The target is 2-amino-4-hydroxy-6-hydroxymethyldihydropteridine diphosphokinase from Bacillota.

Target sequence: MTVCAYLALGSNLGDRAQNLRRAIQRLNEQPGIRVLRVSSVYETDPFGYVEQDAFLNMAIAVETEQSPDQLLETALSVERELGRVRTVRWGPRTIDIDLLLYGTSRVSQDNLMIPHPGLSERAFVLVPLRDVWEGGVLPEHNQTIDHYLSLLVEDHKGVREWGAINWEIESGPSES

Starting nanobody, numbered sequentially along the chain: EVQLVESGGGLVQAGGSLRLSCVASGIKIGLYPMAWYRQPPGNERDWVATIKGRDIEYADSVKGRFTVSRDNAKNTLYLQMNSLEPEDTATYYCWDNWRQIWGQGTLVTVSS

This is the structural model for those sequences.
């Protein structure tokens, strides 16, 4: 049985757009996963004491036959695979992939919670999710994405549209 | 509202040990990737270690000497640093990957 799941993708190291593109491609190549929709790419600055390069963030919707646990493990596997090209300064993680929603399911485990407990906390998660979300109220929340964004006005202002990613590699030059 | 506060830095002689703490407030840290970075004086920030779920990864320069742990009940991330070398001198920062937030840093100075 297939389920529509939603993943957040982020990168702030190296070729950030290429890291996002490769992550989408690798997820689509996994058994029982098919990318349905991708959001625009958004840029945000890290919050805190020390300045850092900006993040590129996006969300994707996938159709999957994998269970929540299997999908989590697949996401971690793709993160590890893409992080193999690292230097002393960058660490192993060139891409972050997080599971936000899995159909209308609720999962509560030590290493996995669905809906993601931070789902409504930051605009850089909600803005891209809105691009690919086709439902009304969010599962378990009973509120829309726009409702939560209305509570995050200053955070929302920090989320800048960066552009789009052509993640598909087709043999035809006019398709993408 | 959301804060990460590092502590435990200080002056230590080569070969010594320190334990750094990063206390989180306004968030729960147990589900999400956290990391330690360090910035040596006059240099760029370098990755030290990451914990995501049960996976822990270390930079080659600290592997075997440093240990990351997390106490979810205390909402605290730890970095145990053993066999310290002068090259470990840096300001150490805690990083919350989900919320893209840095802590304020704690200075570690290792004298020869």
């Amino acid at each position: 049985m297939t389920v529509c799941a939603y993943l957040a993708l982020g990168s702030n190291l190296g070729d950030r757009a290429q890291n996002l593109r490769r992550a989408i491609q690798r997820l689509n190549e996994q058994p029982g996963i098919r990318v349905l929709r991708v959001s625009s790419v958004y840029e945000t600055d890290p919050f805190g004491y020390v300045e850092q390069d900006a993040f590129l963030n996006m969300a994707i919707a996938v159709e999957t036959e994998q269970s929540p646990d299997q999908l989590l493990e697949t996401a971690l596997s793709v993160e590890r695979e893409l992080g193999r090209v690292r230097t002393v300064r960058w660490g192993p993680r060139t891409i972050d992939i997080d599971l936000l929603l899995y159909g209308t399911s609720r999962v509560s485990q030590d290493n996995l919670m669905i809906p993601h407990p931070g789902l409504s906390e930051r605009a850089f998660v909600l803005v891209p999710l809105r691009d690919v979300w086709e439902g009304g109220v969010l599962p378990e929340h009973n509120q829309t994405i726009d409702h939560y964004l209305s509570l995050l006005v200053e955070d929302h202002k920090g989320v800048r549209e960066w552009g789009a990613i052509n993640w598909e590699i087709e043999s035809g030059p006019s398709e993408s | 509202e959301v804060q990460l506060v590092e502590s435990g830095g200080g002056l230590v002689q080569a070969g010594g040990s320190l334990r750094l703490s990063c206390v989180a407030s306004g968030i729960k840290i147990g589900l999400y990737p956290m990391a330690w970075y360090r910035q040596p004086p006059g240099n760029e920030r370098d990755w030290v270690a990451t914990i995501k779920g049960r996976d822990i990864e270390y930079a080659d320069s600290v592997k075997g000497r440093f240990t990351v742990s997390r106490d979810n009940a205390k909402n605290t991330l730890y970095l145990q640093m053993n066999s310290l070398e002068p090259e470990d001198t840096a300001t150490y920062y805690c990083w919350d990957n989900w919320r893209q937030i840095w802590g304020q840093g704690t200075l570690v100075t290792v004298s020869s």

All structures and binding effects here are model predictions, and none has been measured experimentally.

## Step 1: G30S, L31Y, G53A

In the binder's CDR1, Leu31 rests against target Asn111, Met113 and Pro117. Gly30 and CDR2's Gly53 make no lasting contact. The three swaps are predicted to be advantageous, and the result becomes the parent sequence. Tyr31 lies against target Asn111, Leu112 and Met113, Ala53 reaches Leu72, and Ser30 stays free. Binder Arg54 and Asp55 also gain salt bridges to target Asp69 and Arg93. A snugger fit of both loops may explain the gain.

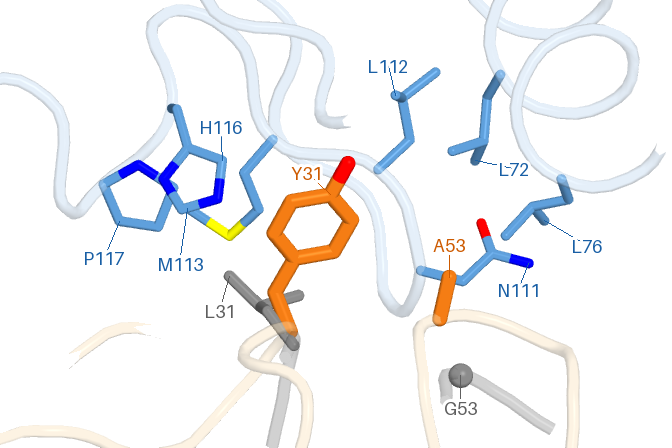
L31Y and G53A near target Leu72, Asn111, Leu112 and Met113, with old side chains gray, new ones orange and target residues blue. Each close-up shows one of several predicted models, with close polar atoms joined by dashes; the text follows the consensus of the predictions, so the two can differ.

## Step 2: A53G, R54K, D55N

In CDR2, Ala53 touches target Leu72, Arg54 pairs with Asp69 and Glu73, and Asp55 pairs with Arg80 and Arg93. This variant is predicted to bind worse and is set aside. Gly53 and Lys54 meet only target Asn111, while neutral Asn55 finds no stable partner. Losing both sets of salt bridges is a likely cost.

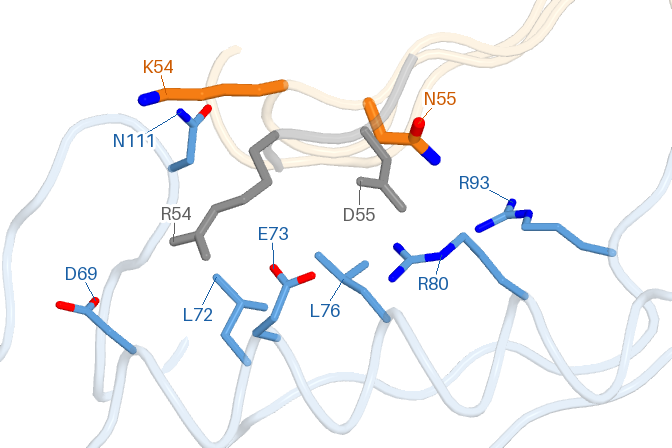
R54K and D55N with target Asp69, Glu73, Arg80, Arg93 and Asn111.

## Step 3: Y31L, R54N, W98Y

Tyr31 covers target Asn111 to Met113, and Arg54 bridges to Asp69 and Glu73. CDR3's Trp98 sits against target Asp98, Leu100, His116, Gly118 and Val125, hydrogen bonding to the Gly118 backbone. The model finds this design far less likely to bind, so the parent stays. No reliable pose emerges. Tyrosine may fill the tryptophan's site poorly, but any of the swaps could contribute.

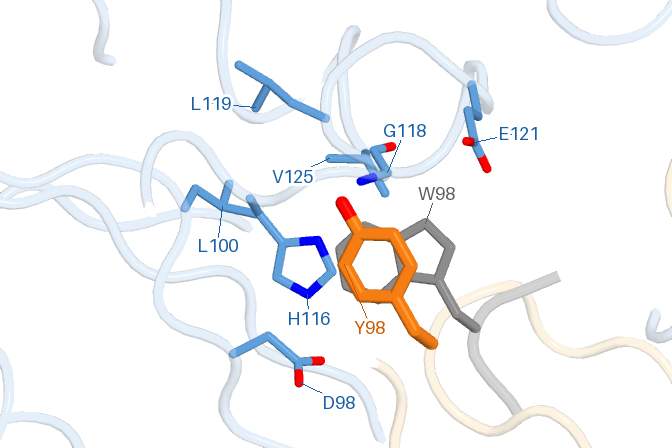
W98Y with target Asp98, Leu100, His116, Gly118 and Val125.

## Step 4: Y31E, R54S, D55Y

These swaps replace the ring lying on target Asn111 to Met113 and the CDR2 charges paired with target Asp69, Glu73, Arg80 and Arg93. They are predicted to be highly damaging and are dropped. The binder cannot be placed with confidence, plausibly because both loops give up contacts at once.

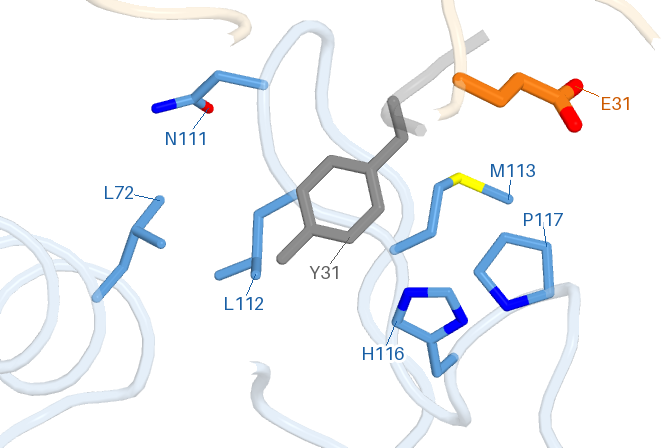
Y31E with target Asn111, Leu112 and Met113.

## Step 5: Y31S, Y32I, E57I

Next to Tyr31 and its Asn111 to Met113 patch, binder Tyr32 covers target His116 to Gly118 and hydrogen bonds to Glu121 and nearby backbone. CDR2's Glu57 touches target Pro92 and pairs with Arg93. The swaps are predicted to be tolerated, without displacing the parent sequence. Ser31 keeps target Met113 and bonds to the Asp110 backbone, Ile32 grazes His116 and Pro117, and Ile57 keeps Pro92. The hydrogen bonds of Tyr32 and the salt bridge of Glu57 appear dispensable here.

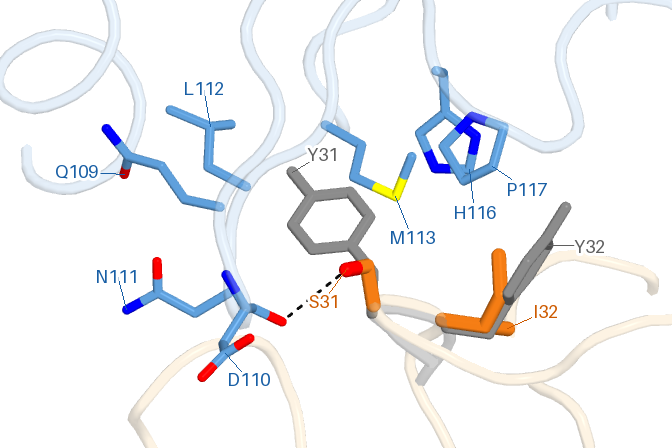
Y31S and Y32I with target Asp110, Met113, His116 and Pro117.

## Step 6: Y32V, R54N, N97R

Tyr32 lies on target His116 to Gly118, Arg54 pairs with Asp69 and Glu73, and CDR3's Asn97 hydrogen bonds to Asp96. Predicted binding is about unchanged, and the parent is retained. Val32 and Asn54 hardly reach the target. Arg97, however, forms a salt bridge with target Asp96, rests on Phe55 and bonds to Asn12, which may offset those losses.

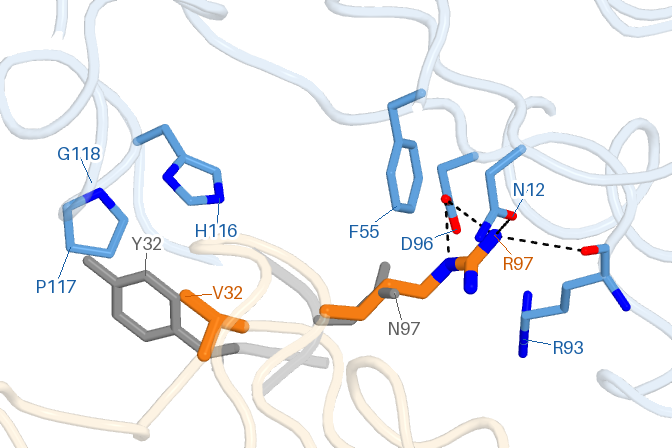
Y32V and N97R with target Asn12, Phe55, Asp96 and His116.

## Step 7: Y32F, E57D

Tyr32 combines ring contact on target His116 to Gly118 with hydrogen bonds, including one to Glu121. Glu57 meets target Pro92 and Arg93. The pair is predicted to bind better and is carried forward. Phe32 keeps the ring contacts without the hydrogen bonds, while the shorter Asp57 only brushes Pro92. A hydroxyl that is costly to bury could be the reason, though the contacts offer no clear explanation.

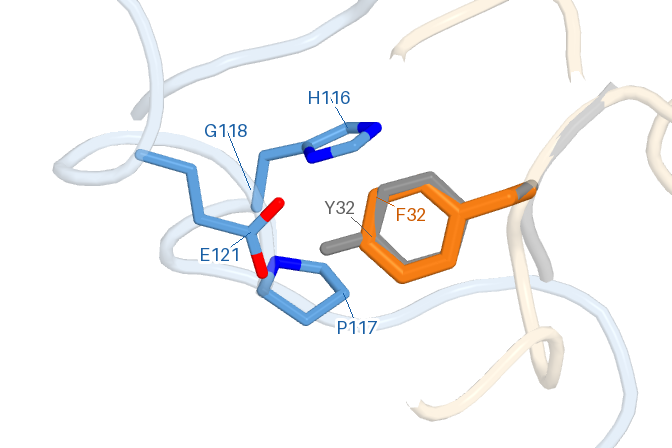
Y32F with target His116, Pro117, Gly118 and Glu121.

## Step 8: K52R, D55E, W98K

CDR2's Lys52 pairs with target Glu79, Asp96 and Asp98 and bonds to the Ile97 backbone. Asp55 pairs with target Arg80, and Trp98 occupies the site around His116, Gly118 and Val125. By the model, the variant is much less likely to bind, and it is discarded. Arg52 keeps the Asp96 bridge but approaches the like charge of target Arg93, while Glu55 pairs with Arg80 and Arg93. Lys98 bridges to target Asp96 and Asp98, yet these new pairs probably cannot replace the tryptophan's broad contact.

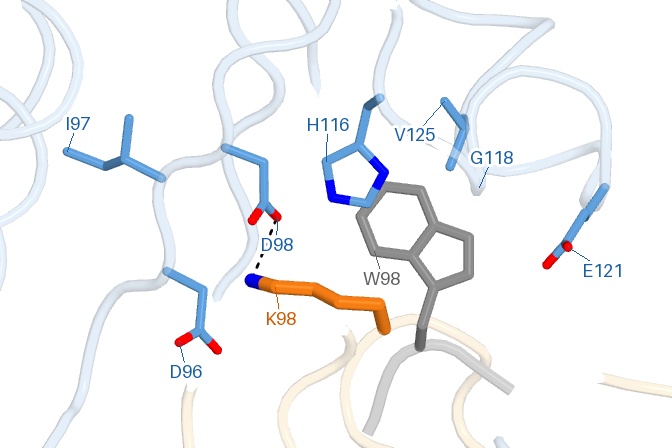
W98K with target Asp96, Asp98, His116, Gly118 and Val125.

## Step 9: R54I, W98R, R99K

Arg54 pairs with target Asp69 and Glu73, Trp98 lies against His116, Gly118 and Val125, and CDR3's Arg99 pairs with Glu121. Much worse binding is predicted, leaving the parent in place. There is no dependable pose to inspect. All three replacements of Trp98 have now accompanied large losses, which suggests it is an anchor, although it never changes alone.

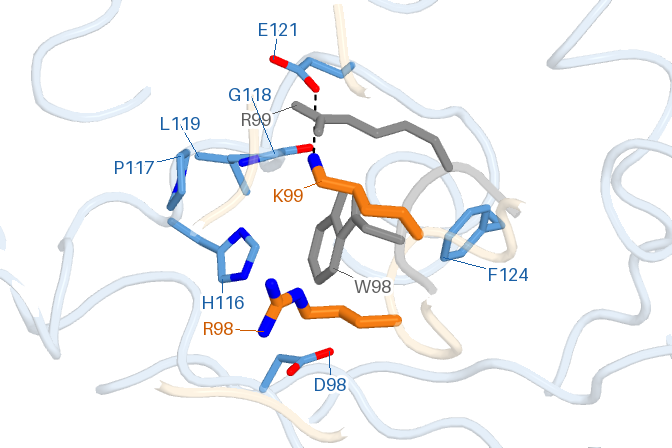
W98R and R99K with target Asp98, His116, Gly118 and Glu121.

## Step 10: F32M, R99T, Q100E

Phe32 covers target His116 to Gly118, and Arg99 pairs with Glu121. CDR3's Gln100 rests on target Phe47 and Phe55 and bonds to the Phe47 backbone. The set is predicted to be strongly damaging and is not kept. Met32 retains His116 and Pro117, Thr99 has only a backbone bond to target Arg122, and Glu100 makes just glancing contacts. Losing the Glu121 pairing while placing an acid beside two aromatic rings may account for this.

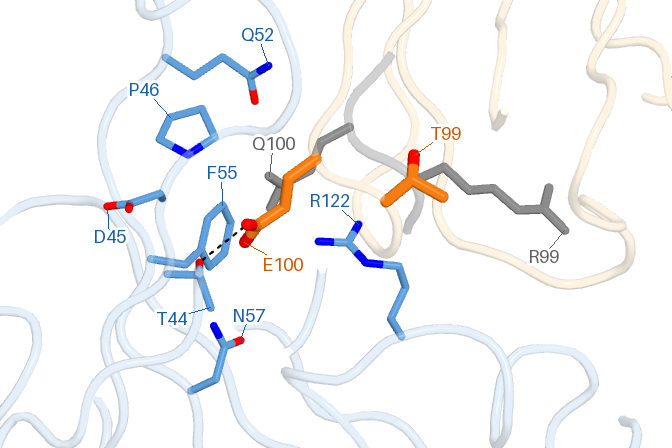
Q100E and R99T with target Phe55 and Arg122.

## Step 11: Y31G, F32Y, R54Y

Tyr31 now bonds to the target's Gln109 backbone and covers Asn111 to Met113 and Pro117. Phe32 lies on His116 to Gly118, and Arg54 pairs with Asp69 and Glu73. This design is predicted to bind far worse, so the parent stands. Gly31 merely grazes target Asp110 and Tyr54 turns to Asn111. The bonds Tyr32 regains to Gly118 and Glu121 apparently do not compensate.

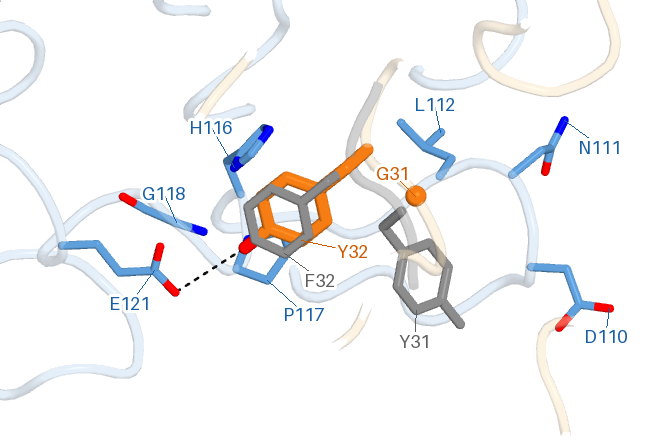
Y31G and F32Y with target Asp110, Asn111, Gly118 and Glu121.

## Step 12: Y31L, F32Y

These swaps restore the starting residues where Tyr31 meets target Gln109 and Asn111 to Met113, and Phe32 meets His116 to Gly118. The model rates binding as far less likely, and the reversion is dropped. Leu31 keeps only target Asn111 and Met113, while Tyr32 again bonds to Gly118 and Glu121. With only CDR1 changed, this supports the Tyr31 and Phe32 pair, perhaps for its wider coverage of the target loop.

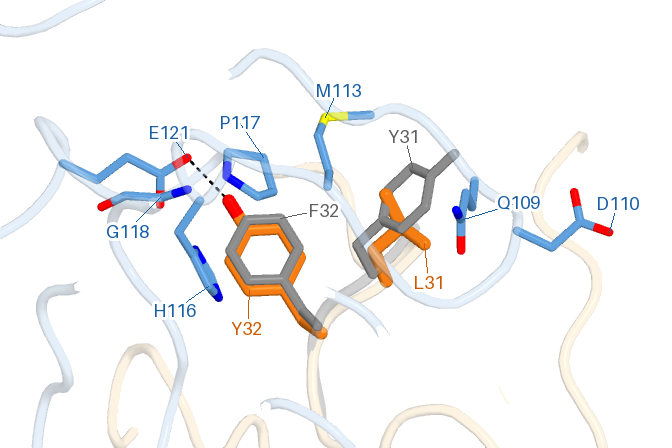
Y31L and F32Y with target Gln109, Met113, Gly118 and Glu121.

## Step 13: Y31F, F32Y, R54G

Here a hydroxyl moves from binder position 31, which bonds to target Gln109, to position 32, over His116 to Gly118. Arg54, the partner of target Asp69 and Glu73, changes too. The combination is predicted to be damaging and is left behind. Phe31 touches target Asp110, Asn111 and Met113 but loses the Gln109 bond, Tyr32 bonds to Glu121, and Gly54 makes a backbone bond to Asn111. The drop is milder than with Leu31, hinting that a ring preserves some of the fit.

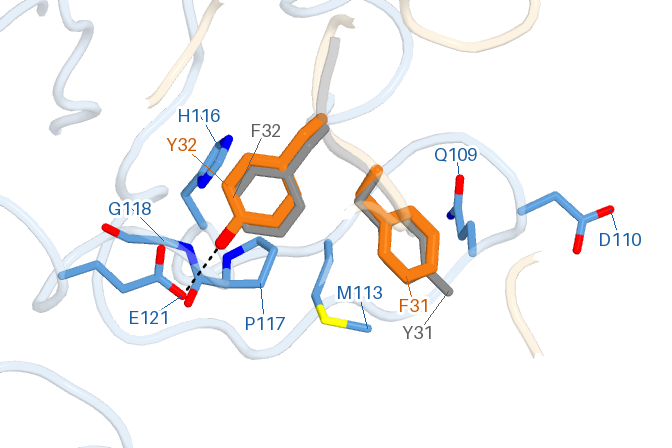
Y31F and F32Y with target Gln109, Asp110, Met113 and Glu121.

## Step 14: Y31T, R54S

Small polar residues replace Tyr31, on target Gln109 and Asn111 to Met113, and Arg54, on Asp69 and Glu73. Binding is predicted to be much worse, and the parent sequence remains. Both new residues only skim the target, and the pose shifts, separating framework Glu44 and Trp47 from target Arg89. Each position has accepted a smaller residue in another combination, so weakening both together may be the problem.

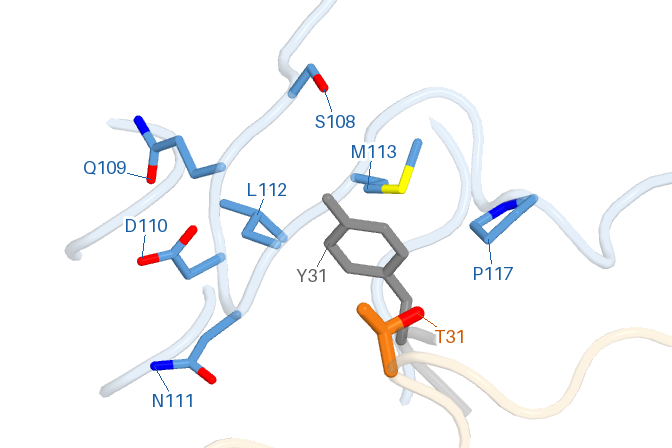
Y31T with target Gln109, Asp110, Asn111, Met113 and Pro117.

## Step 15: W95A, N97K, R99H

In CDR3, Trp95 only brushes target Phe47, Asn97 hydrogen bonds to Asp96, and Arg99 pairs with Glu121. This design is more likely to bind, by the model, and becomes the parent sequence. Ala95 settles against target Phe47, Lys97 rests on Phe55 and forms a salt bridge with Asp96, and His99 hydrogen bonds to Glu121. Framework contacts with target Arg89 disappear. Shedding bulk and adding a charge pair may seat the loop better, echoing the contacts of Arg97 earlier.

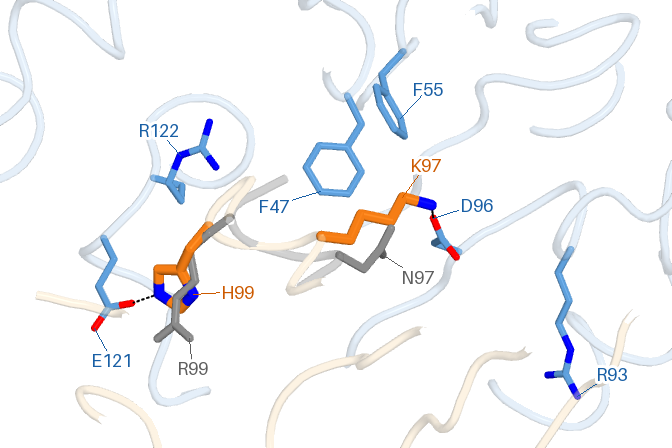
N97K and R99H with target Phe55, Asp96 and Glu121.

## Step 16: K52N, D55W, D57Q

Lys52 pairs with target Glu79 and Asp98, Asp55 with Arg80 and Arg93, and Asp57 with Arg93. Neutralizing all three is predicted to be severely damaging, and the parent is kept. Asn52 touches only target Leu76, Trp55 lies on Leu76, Ser77 and Arg80, and Gln57 grazes Arg80. Binder Arg54 also loses target Glu73. Added bulk seems a poor substitute for this network of charges.

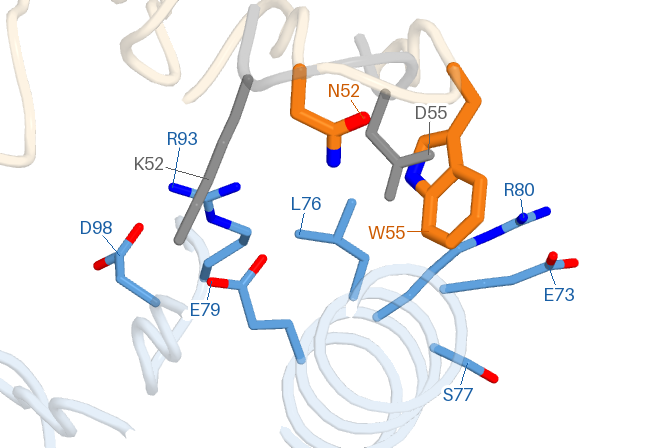
D55W and K52N with target Leu76, Ser77, Glu79, Arg80, Arg93 and Asp98.

## What the predictions favor

The best design comes from step 15. It carries G30S, L31Y, Y32F, G53A, E57D, W95A, N97K and R99H, has a confidently modelled interface, and is predicted to bind far better than the start.

Final sequence: EVQLVESGGGLVQAGGSLRLSCVASGIKISYFPMAWYRQPPGNERDWVATIKARDIDYADSVKGRFTVSRDNAKNTLYLQMNSLEPEDTATYYCADKWHQIWGQGTLVTVSS

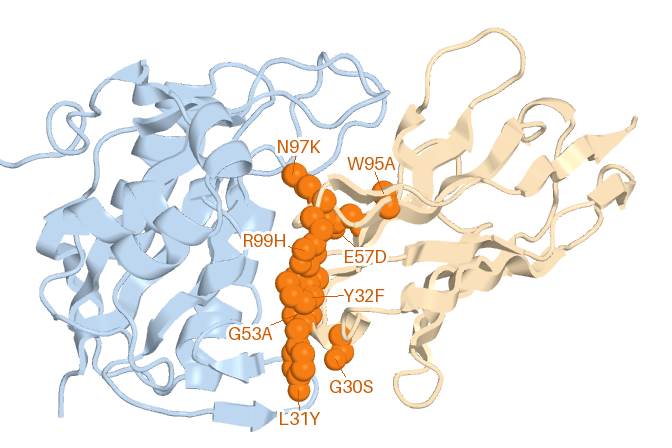
The final complex, with the target pale blue, the binder pale orange and side chains that differ from the start as orange spheres.

Because swaps come in groups, the preferences at single positions are inferences. In CDR1, the predictions favor Tyr31 along target Gln109 to Met113 and Phe32 over His116 to Gly118, although smaller residues are tolerated in some combinations.

In CDR2, they favor complementary charges: Lys52 toward target Glu79 and Asp98, Arg54 toward Asp69 and Glu73, and Asp55 toward Arg80 and Arg93, supported by Asp57. The one tolerated loss of Arg54 comes with a new positive charge at position 97.

In CDR3, they favor the large ring of Trp98 against target His116, Gly118 and Val125, a cation at 97 for Asp96, a hydrogen bond donor at 99 for Glu121, and small Ala95 and neutral Gln100 beside Phe47. Framework Trp47 and Trp102, never varied, cover target Trp90 to Pro92 and Phe47 to Val50, respectively.

The predictions argue against replacing Trp98, neutralizing several CDR2 charges, shrinking positions 31 and 54 together, or making position 100 acidic while removing the partner of target Glu121.